# A nanobody against an Agaricineae NAD(P)-binding protein

A phenylalanine on a strand of the target sits at the heart of this binding site, with helices and a proline-containing loop nearby. The target is an NAD(P)-binding domain-containing protein from Agaricineae, possibly one domain of it, and the binder is a 121-residue nanobody. All structures and binding effects here are computed, not measured.

Target sequence: MRFLILGATGISGVLLVRKALEIYPDATVIIFARSPNKIPEDLRNNGSLTIVQGTLDDLDELEAAVQLGIDVVLSALGPVVSPTGRTNHPTNTPIATFYGHLIDLLHKYNVKRFISLSTASVTDPNDKPSWKYAAIVRAVRSVAYPAYADIVAMGEVIRSKGQDLDYTLVRVPFLTNAKSEGVYAGHIGDGKIGVILSRKAFAAFSVGEIGNRQWVKGAPMISNA

Starting nanobody: QLQLVESGGGLVQPGGSLRLSCAASGFTFSKYSMAWVRQPHGKGLEYIATIINILSIKWYSDSVKGRFTISRDNAKNTLYLQMNSLKPEDTAMYYCARLLWIFDIDGMDYKGQGTQVTVSS

Computed backbone of the complex, before any changes:
């Protein structure tokens, strides 16, 4: 099995790489990253990893990664949001634009499985009213509209342009570096979903979903169990 | 000038209690999630409690859950940590920290000078 992992310089993305190799020990992993030096040294020295350096605009480098024969794409890409606004996310939805180009390449090279980090800002028809999540989403939209808009657009492009893919939109709440891997997967407003998830649990759920296939073309909301 | 000033540390016997305070200035306190982070002598930093600015949602590490309570008073620009049932392992420098990102419950961009808590065995 060969993975393409996006966002692998972030904590969640590194954990995706580690969990993929744990569950699929014979796998090879291709990392598409702007700053390969931010990848932990033990992973950079791992013979099962290949690093393709590129930005969200480097489509030739992205194609070089995808054409290597990818079975599964795992993405931890997401906007970074500061309350101060000093690291404001661009207003032109660059991650969603990148996903549009990625999906073109996934079609070109016959790659079907795409598991992507998402949030409660992406709606799902199975969700029920939740005043807590409504307040959270409203706050994000108010404080960080460019990031909110990109997240919404990321979901829209996957569900439209990628509608034929075996995609999963993994909607995460507030993230921790806690060690727990216990996960509940459901819907906003189902009476069970919480507001905290460890990054280890995100990685465990996302990689586990490859085999479980419980949420193909779905958008589960997940939290720690 | 951004400042975080911790107070309320000291020497306490096992099973005792302390209340830490953190006075914040130089930024809009209510816009930020805040955390308490501790460092035992010769060891790394540990995030132990976070209060998220949205709905004051609280997170605790397993090491302090059930014993410590984080709270904030936005009108006074003050963060608090109530520490109960203290153990010798709680001995550390305690820092008030401002969080960088609104979706993370860790990842500080500023911490104060700290206040020492010593729990004698």
């Amino acid at each position: 099995m060969r993975f393409l992992i996006l966002g692998a310089t972030g904590i969640s993305g590194v954990l995706l790489v580690r969990k993929a190799l744990e569950i699929y020990p014979d796998a090879t992993v291709i990392i598409f990253a702007r700053s390969p030096n931010k990848i932990p040294e033990d992973l950079r020295n791992n013979g099962s990893l290949t690093i393709v350096q590129g930005t969200l605009d480097d489509l030739d480098e992205l194609e070089a990664a995808v054409q290597l024969g990818i079975d599964v794409v795992l993405s931890a890409l997401g906007p970074v949001v500061s309350p101060t606004g000093r690291t404001n996310h661009p207003t032109n939805t660059p991650i969603a634009t990148f996903y549009g180009h990625l999906i073109d390449l996934l079609h070109k090279y016959n790659v079907k499985r795409f598991i992507s980090l998402s949030t409660a800002s992406v709606t799902d028809p199975n969700d029920k009213p939740s005043w807590k999540y409504a307040a959270i989403v409203r706050a994000v939209r108010s404080v960080a509209y460019p990031a909110y808009a990109d997240i919404v657009a990321m979901g829209e492009v996957i569900r439209s342009k990628g509608q034929d893919l075996d995609y999963t939109l993994v909607r995460v709440p507030f993230l921790t570096n806690a060690k727990s891997e216990g996960v509940y997967a459901g819907h906003i407003g189902d009476g069970k979903i919480g507001v905290i998830l460890s990054r280890k649990a995100f990685a465990a759920f996302s990689v586990g979903e490859i085999g479980n296939r419980q949420w193909v073309k779905g958008a589960p909301m997940i939290s720690n169990a | 000038q951004l400042q975080l000033v911790e107070s309320g540390g000291g020497l306490v016997q096992p099973g005792g209690s302390l209340r830490l305070s953190c006075a914040a200035s130089g930024f809009t306190f209510s816009k930020y999630s805040m955390a308490w982070v501790r460092q035992p002598h010769g060891k790394g930093l540990e995030y132990i409690a976070t209060i998220i600015n949205i709905l004051s949602i609280k997170w605790y590490s397993d090491s302090v859950k059930g014993r410590f309570t984080i709270s904030r008073d936005n009108a006074k620009n003050t963060l608090y940590l109530q520490m109960n049932s203290l153990k010798p392992e709680d001995t550390a420098m305690y820092y008030c920290a401002r969080l960088l990102w609104i979706f993370d419950i860790d990842g500080m961009d500023y911490k104060g000078q700290g206040t020492q808590v010593t729990v004698s065995s």

Numbering runs sequentially along each chain, with no antibody scheme. Each variant is made from the baseline, the best design so far, and compared with it.

## The target's strand and loop

Here the nanobody swaps I52D and W101F are predicted to lower binding sharply. In the baseline, I52 rests against the target's strand phenylalanine, F174, and W101 covers target loop residues V80, V81 and S82. The variant has no reliable pose and is dropped. A charge beside F174 or a smaller ring on the loop could each be costly.

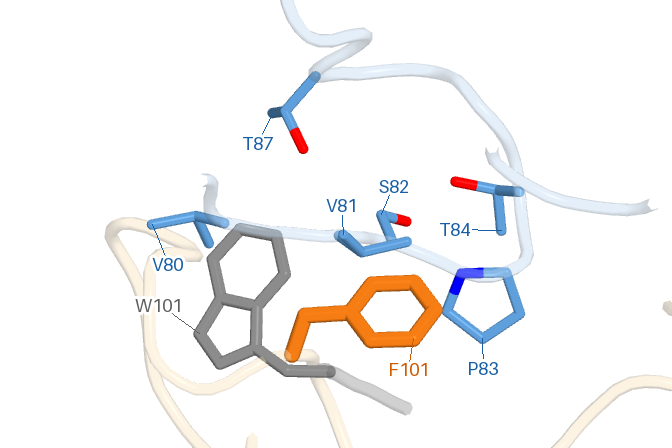
W101F overlaid on the earlier pose, with the old side chain gray, the new one orange and target residues including V80, V81 and S82 blue. Each close-up shows one of several predicted models, with close polar atoms joined by dashes; the text counts only contacts that most of the models share.

Modeling suggests that Y32G with D104E greatly loosens binding. Binder Y32 normally lies against target P83 and T84, while D104 forms a salt bridge with target R199. Glycine removes the ring and glutamate extends the charge's reach, but without a trustworthy pose neither can be singled out.

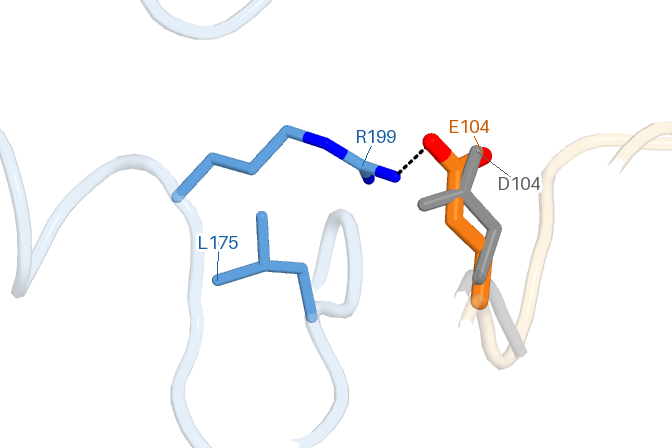
D104E beside target L175 and R199.

Checked in silico, Y32Q with F103I looks like a major downgrade. Baseline F103 touches target V81, V140 and F174, and its backbone hydrogen-bonds to that of target L175. The variant cannot be placed with confidence, perhaps because both swaps remove aromatic surface from the interface.

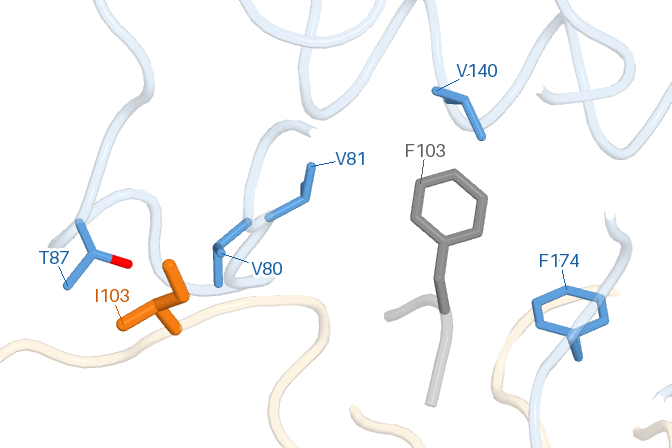
F103I overlaid on the earlier pose, near target V81, V140 and F174.

Computed against the baseline, L100A with I102M comes out positive for binding, and both swaps are carried forward. Binder position 100 only grazes the target loop, before and after. M102 keeps the backbone hydrogen bond and packing that isoleucine makes with target V81, but gives up P83. Elsewhere, binder D106 loses a hydrogen bond to target N177. These contacts do not explain the gain.

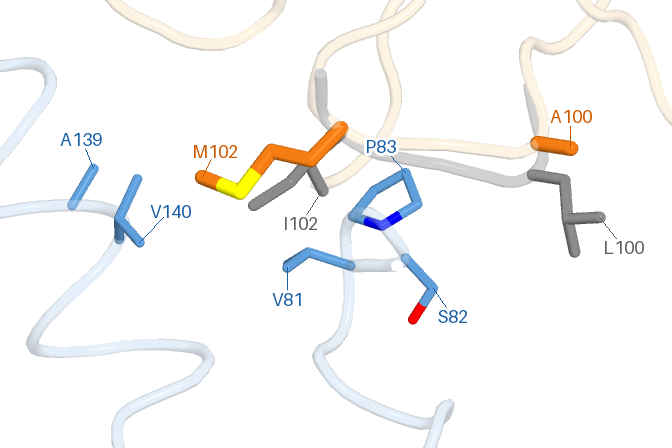
I102M and L100A with target V81, S82, P83, A139 and V140.

Here W101S with I105P is expected to lower binding steeply, and no dependable pose emerges. Baseline I105 packs against target T176 and I196 and shares a backbone hydrogen bond with L175. Proline lacks an amide hydrogen and may disrupt that pairing, while serine offers the target loop far less surface than W101 does.

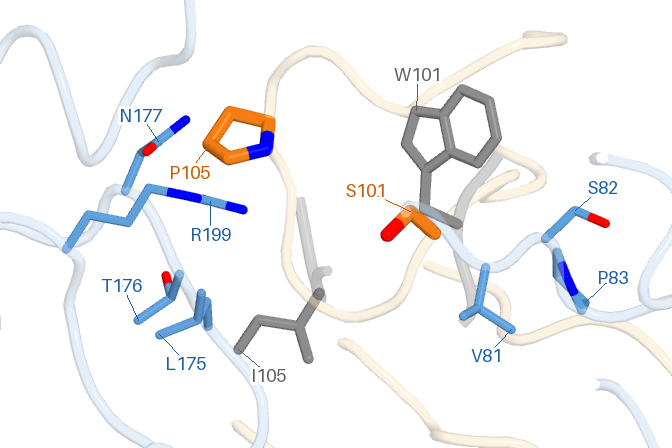
I105P and W101S overlaid on the earlier pose, near target V81, S82, L175 and T176.

Modeling suggests that F103L with I105V also loosens binding greatly, leaving the pose uncertain. Both baseline residues pair with the backbone of target L175. Their replacements are hydrophobic but smaller, which suggests that size or shape matters for at least one of them.

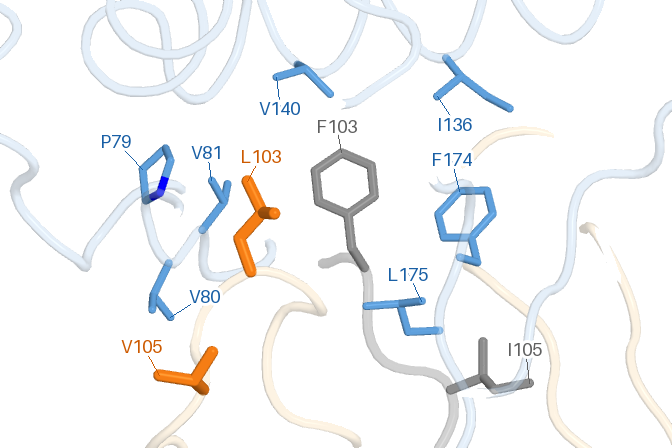
F103L and I105V overlaid on the earlier pose, near target V81, V140, F174 and L175.

## The nanobody's first and second binding loops

Checked in silico, K31M with S56N looks like an upgrade, and both join the baseline. Binder K31 packs against target T84, whereas M31 only brushes P83 and T84. Position 56 makes no lasting target contact with either side chain. Removing a positive charge near a target loop that carries R86 might help, but the contacts give no clear reason.

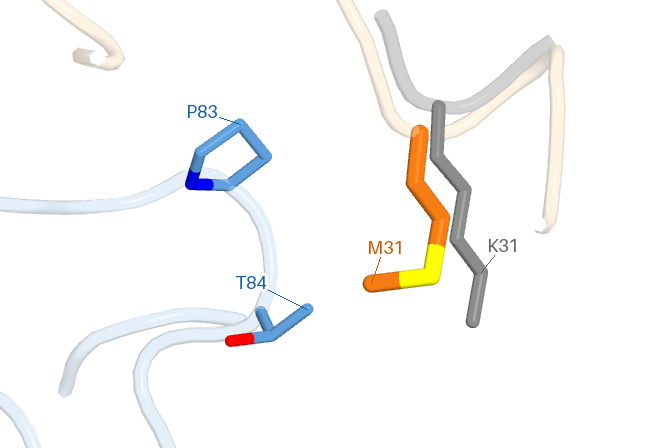
K31M beside target P83 and T84.

Computed against this baseline, I54Y is strongly negative for binding. Binder I54 nestles against target helix residues I136 and A139 and the strand's F174. Tyrosine yields no convincing pose, plausibly because its long, polar-tipped ring does not fit that space.

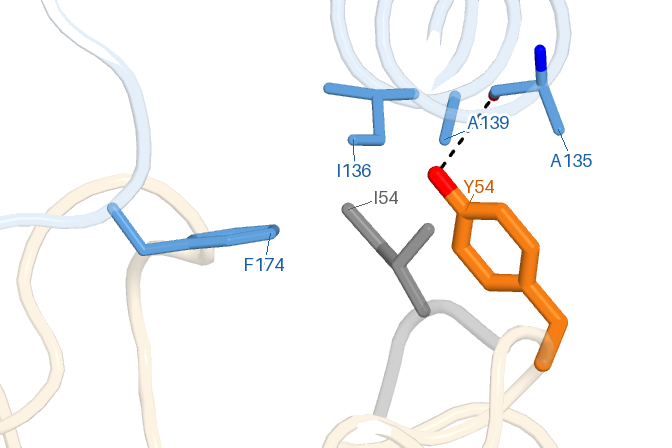
I54Y among target A135, I136, A139 and F174.

Here Y32F with I105V lowers predicted binding. The pose shifts, and F32 meets target T84 and G85 instead of P83 and T84. V105 leaves target L175, T176 and I196, packing against L117 and making backbone hydrogen bonds to S12 and R199. Binder W101 trades target V80 for V143, binder W59 loses target I196, and binder M102 gains target F174 but loses its backbone bond to V81. The new contacts apparently fail to repay the old.

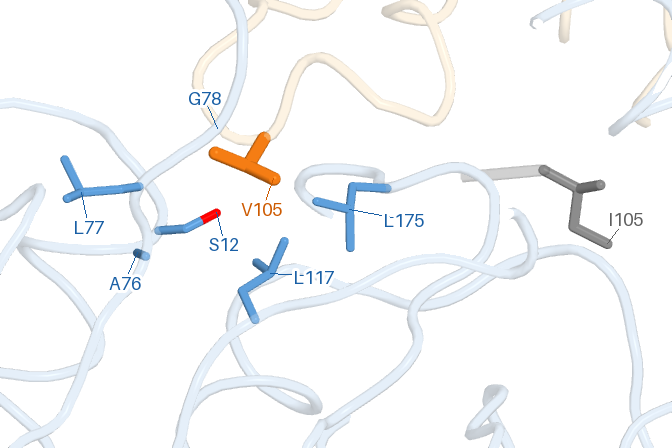
I105V with the old binder overlaid on the new pose, near target S12, L117 and L175.

Modeling suggests that L55F loosens binding severely. Binder L55 lies against target W131, K132 and A135, and the variant has no credible pose. A rigid ring may be too bulky for this patch beside the helix.

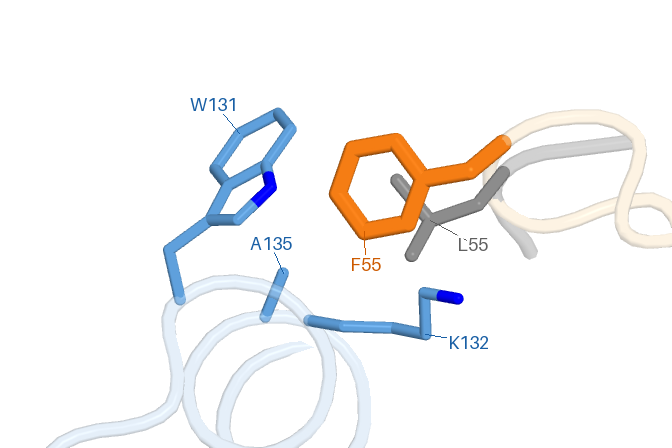
L55F beside target W131, K132 and A135.

Checked in silico, L55T with L99F looks like another large downgrade, again without a reliable pose. Threonine is shorter and more polar than L55 and may cover the same patch poorly. However, binder L99 only skims target P83, and a larger residue there could disturb the nanobody's own loop.

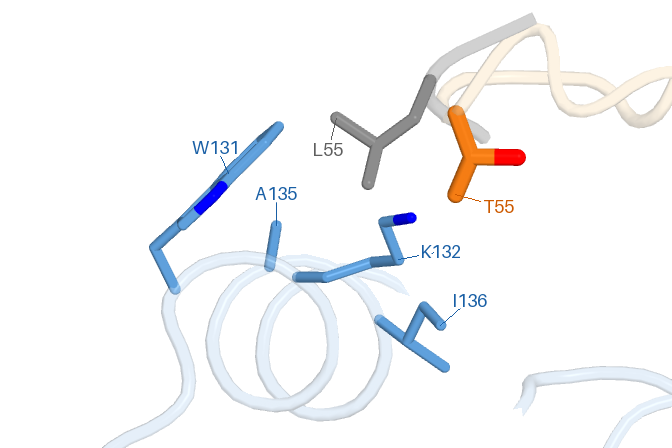
L55T overlaid on the earlier pose, near target W131, K132, A135 and I136.

## The nanobody's third binding loop

Computed against the baseline, A100L with D104G is strongly negative for binding. The restored leucine packs against target P83, which alanine only grazes, but glycine forfeits the salt bridge to target R199. Binder Y32 loses target P83, W101 loses target S82, and M102 loses its backbone bond to target V81. The missing charge is a plausible cause, though the paired swaps leave that unproven.

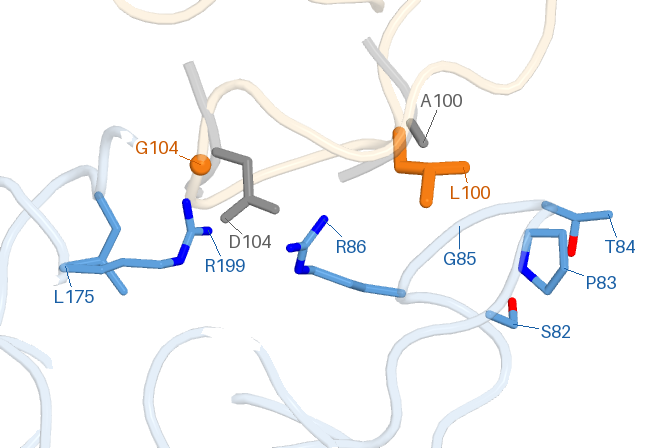
A100L and D104G with target residues including P83, L175 and R199.

Here M102Y is predicted to lower binding sharply. Baseline M102 packs against target V81 and V143. Tyrosine keeps the backbone bond to V81 but rests on P83 instead. The pose shifts, and binder W59 and I105 both lose target I196. Since isoleucine and methionine are both accommodated, the bulky ring may be what displaces the nanobody.

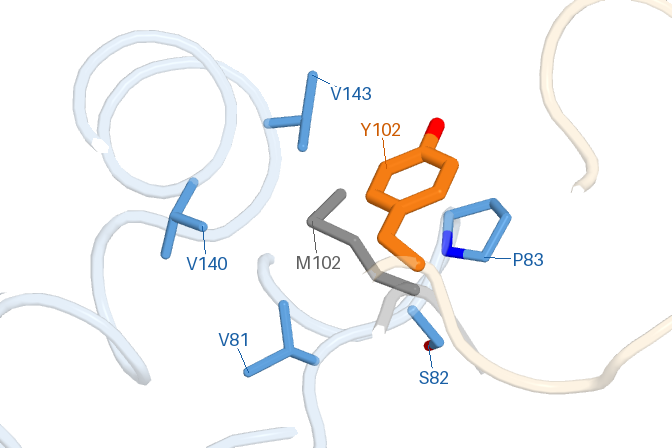
M102Y near target V81, P83 and V143.

The modeled complex suggests that D106E loosens binding. In the current baseline, D106 packs against target T176 and N177, hydrogen-bonds to both the backbone and side chain of N177, and forms a salt bridge with R199. Glutamate retains only the packing and side-chain bond with N177, so its extra length seems to spoil the fit.

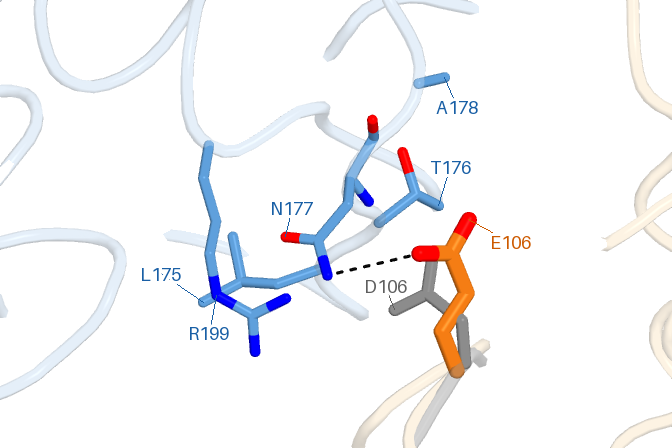
D106E near target T176, N177 and R199.

Checked in silico, D106H looks like a major upgrade, and it enters the baseline. Like glutamate, histidine gives up the salt bridge to target R199, so that loss alone is unlikely to explain D106E. Histidine also loses the side-chain bond to target N177, but keeps the bond to its backbone and the packing on T176 and N177. Nearby, binder I105 trades target I196 for F174. Fit along this edge appears to matter more than negative charge.

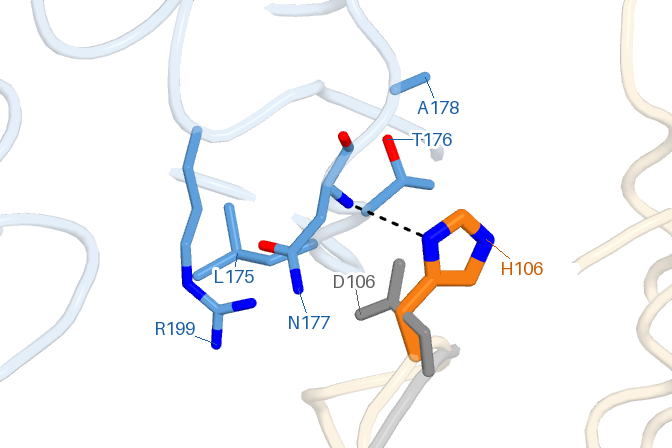
D106H near target T176, N177 and R199.

## The whole interface

The best design overall carries K31M, S56N, L100A, I102M and D106H. It is predicted to bind far better than the start, with a confidently modeled interface.

Final nanobody: QLQLVESGGGLVQPGGSLRLSCAASGFTFSMYSMAWVRQPHGKGLEYIATIINILNIKWYSDSVKGRFTISRDNAKNTLYLQMNSLKPEDTAMYYCARLAWMFDIHGMDYKGQGTQVTVSS

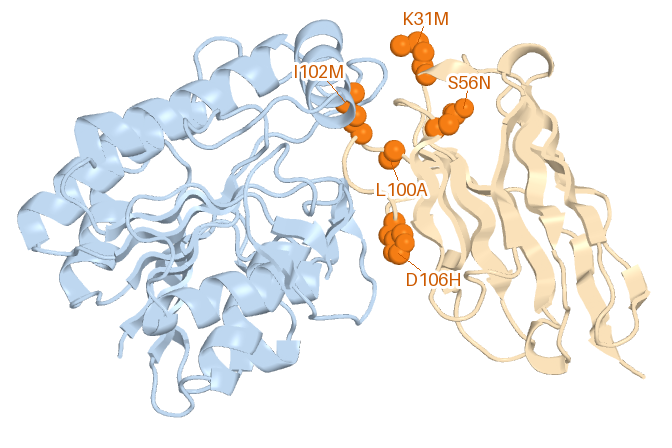
The final complex, with the target pale blue, the binder pale orange and side chains that differ from the start as orange spheres.

The predictions favor a binder whose third loop pairs backbone to backbone with the target, from position 102 to V81 and from 103 and 105 to L175. Around those bonds they favor large hydrophobic side chains: W101, a flexible M102, F103 and I105, with Y32 against the target loop. They also favor aspartate at 104 facing target R199, and a nonpolar I52 against target F174. Most of these preferences rest on paired swaps, as do those for A100, M31 and N56, so individual contributions remain uncertain.

Single swaps give the clearest guidance. The models prefer medium-sized aliphatic residues at binder positions 54 and 55 against the target helix, and histidine at 106 against target T176 and N177. They disfavor tyrosine at 54 or 102, phenylalanine at 55 and glutamate at 106. More tentatively, they argue against shrinking the central hydrophobic residues, placing a charge beside target F174, or putting proline where the backbones pair.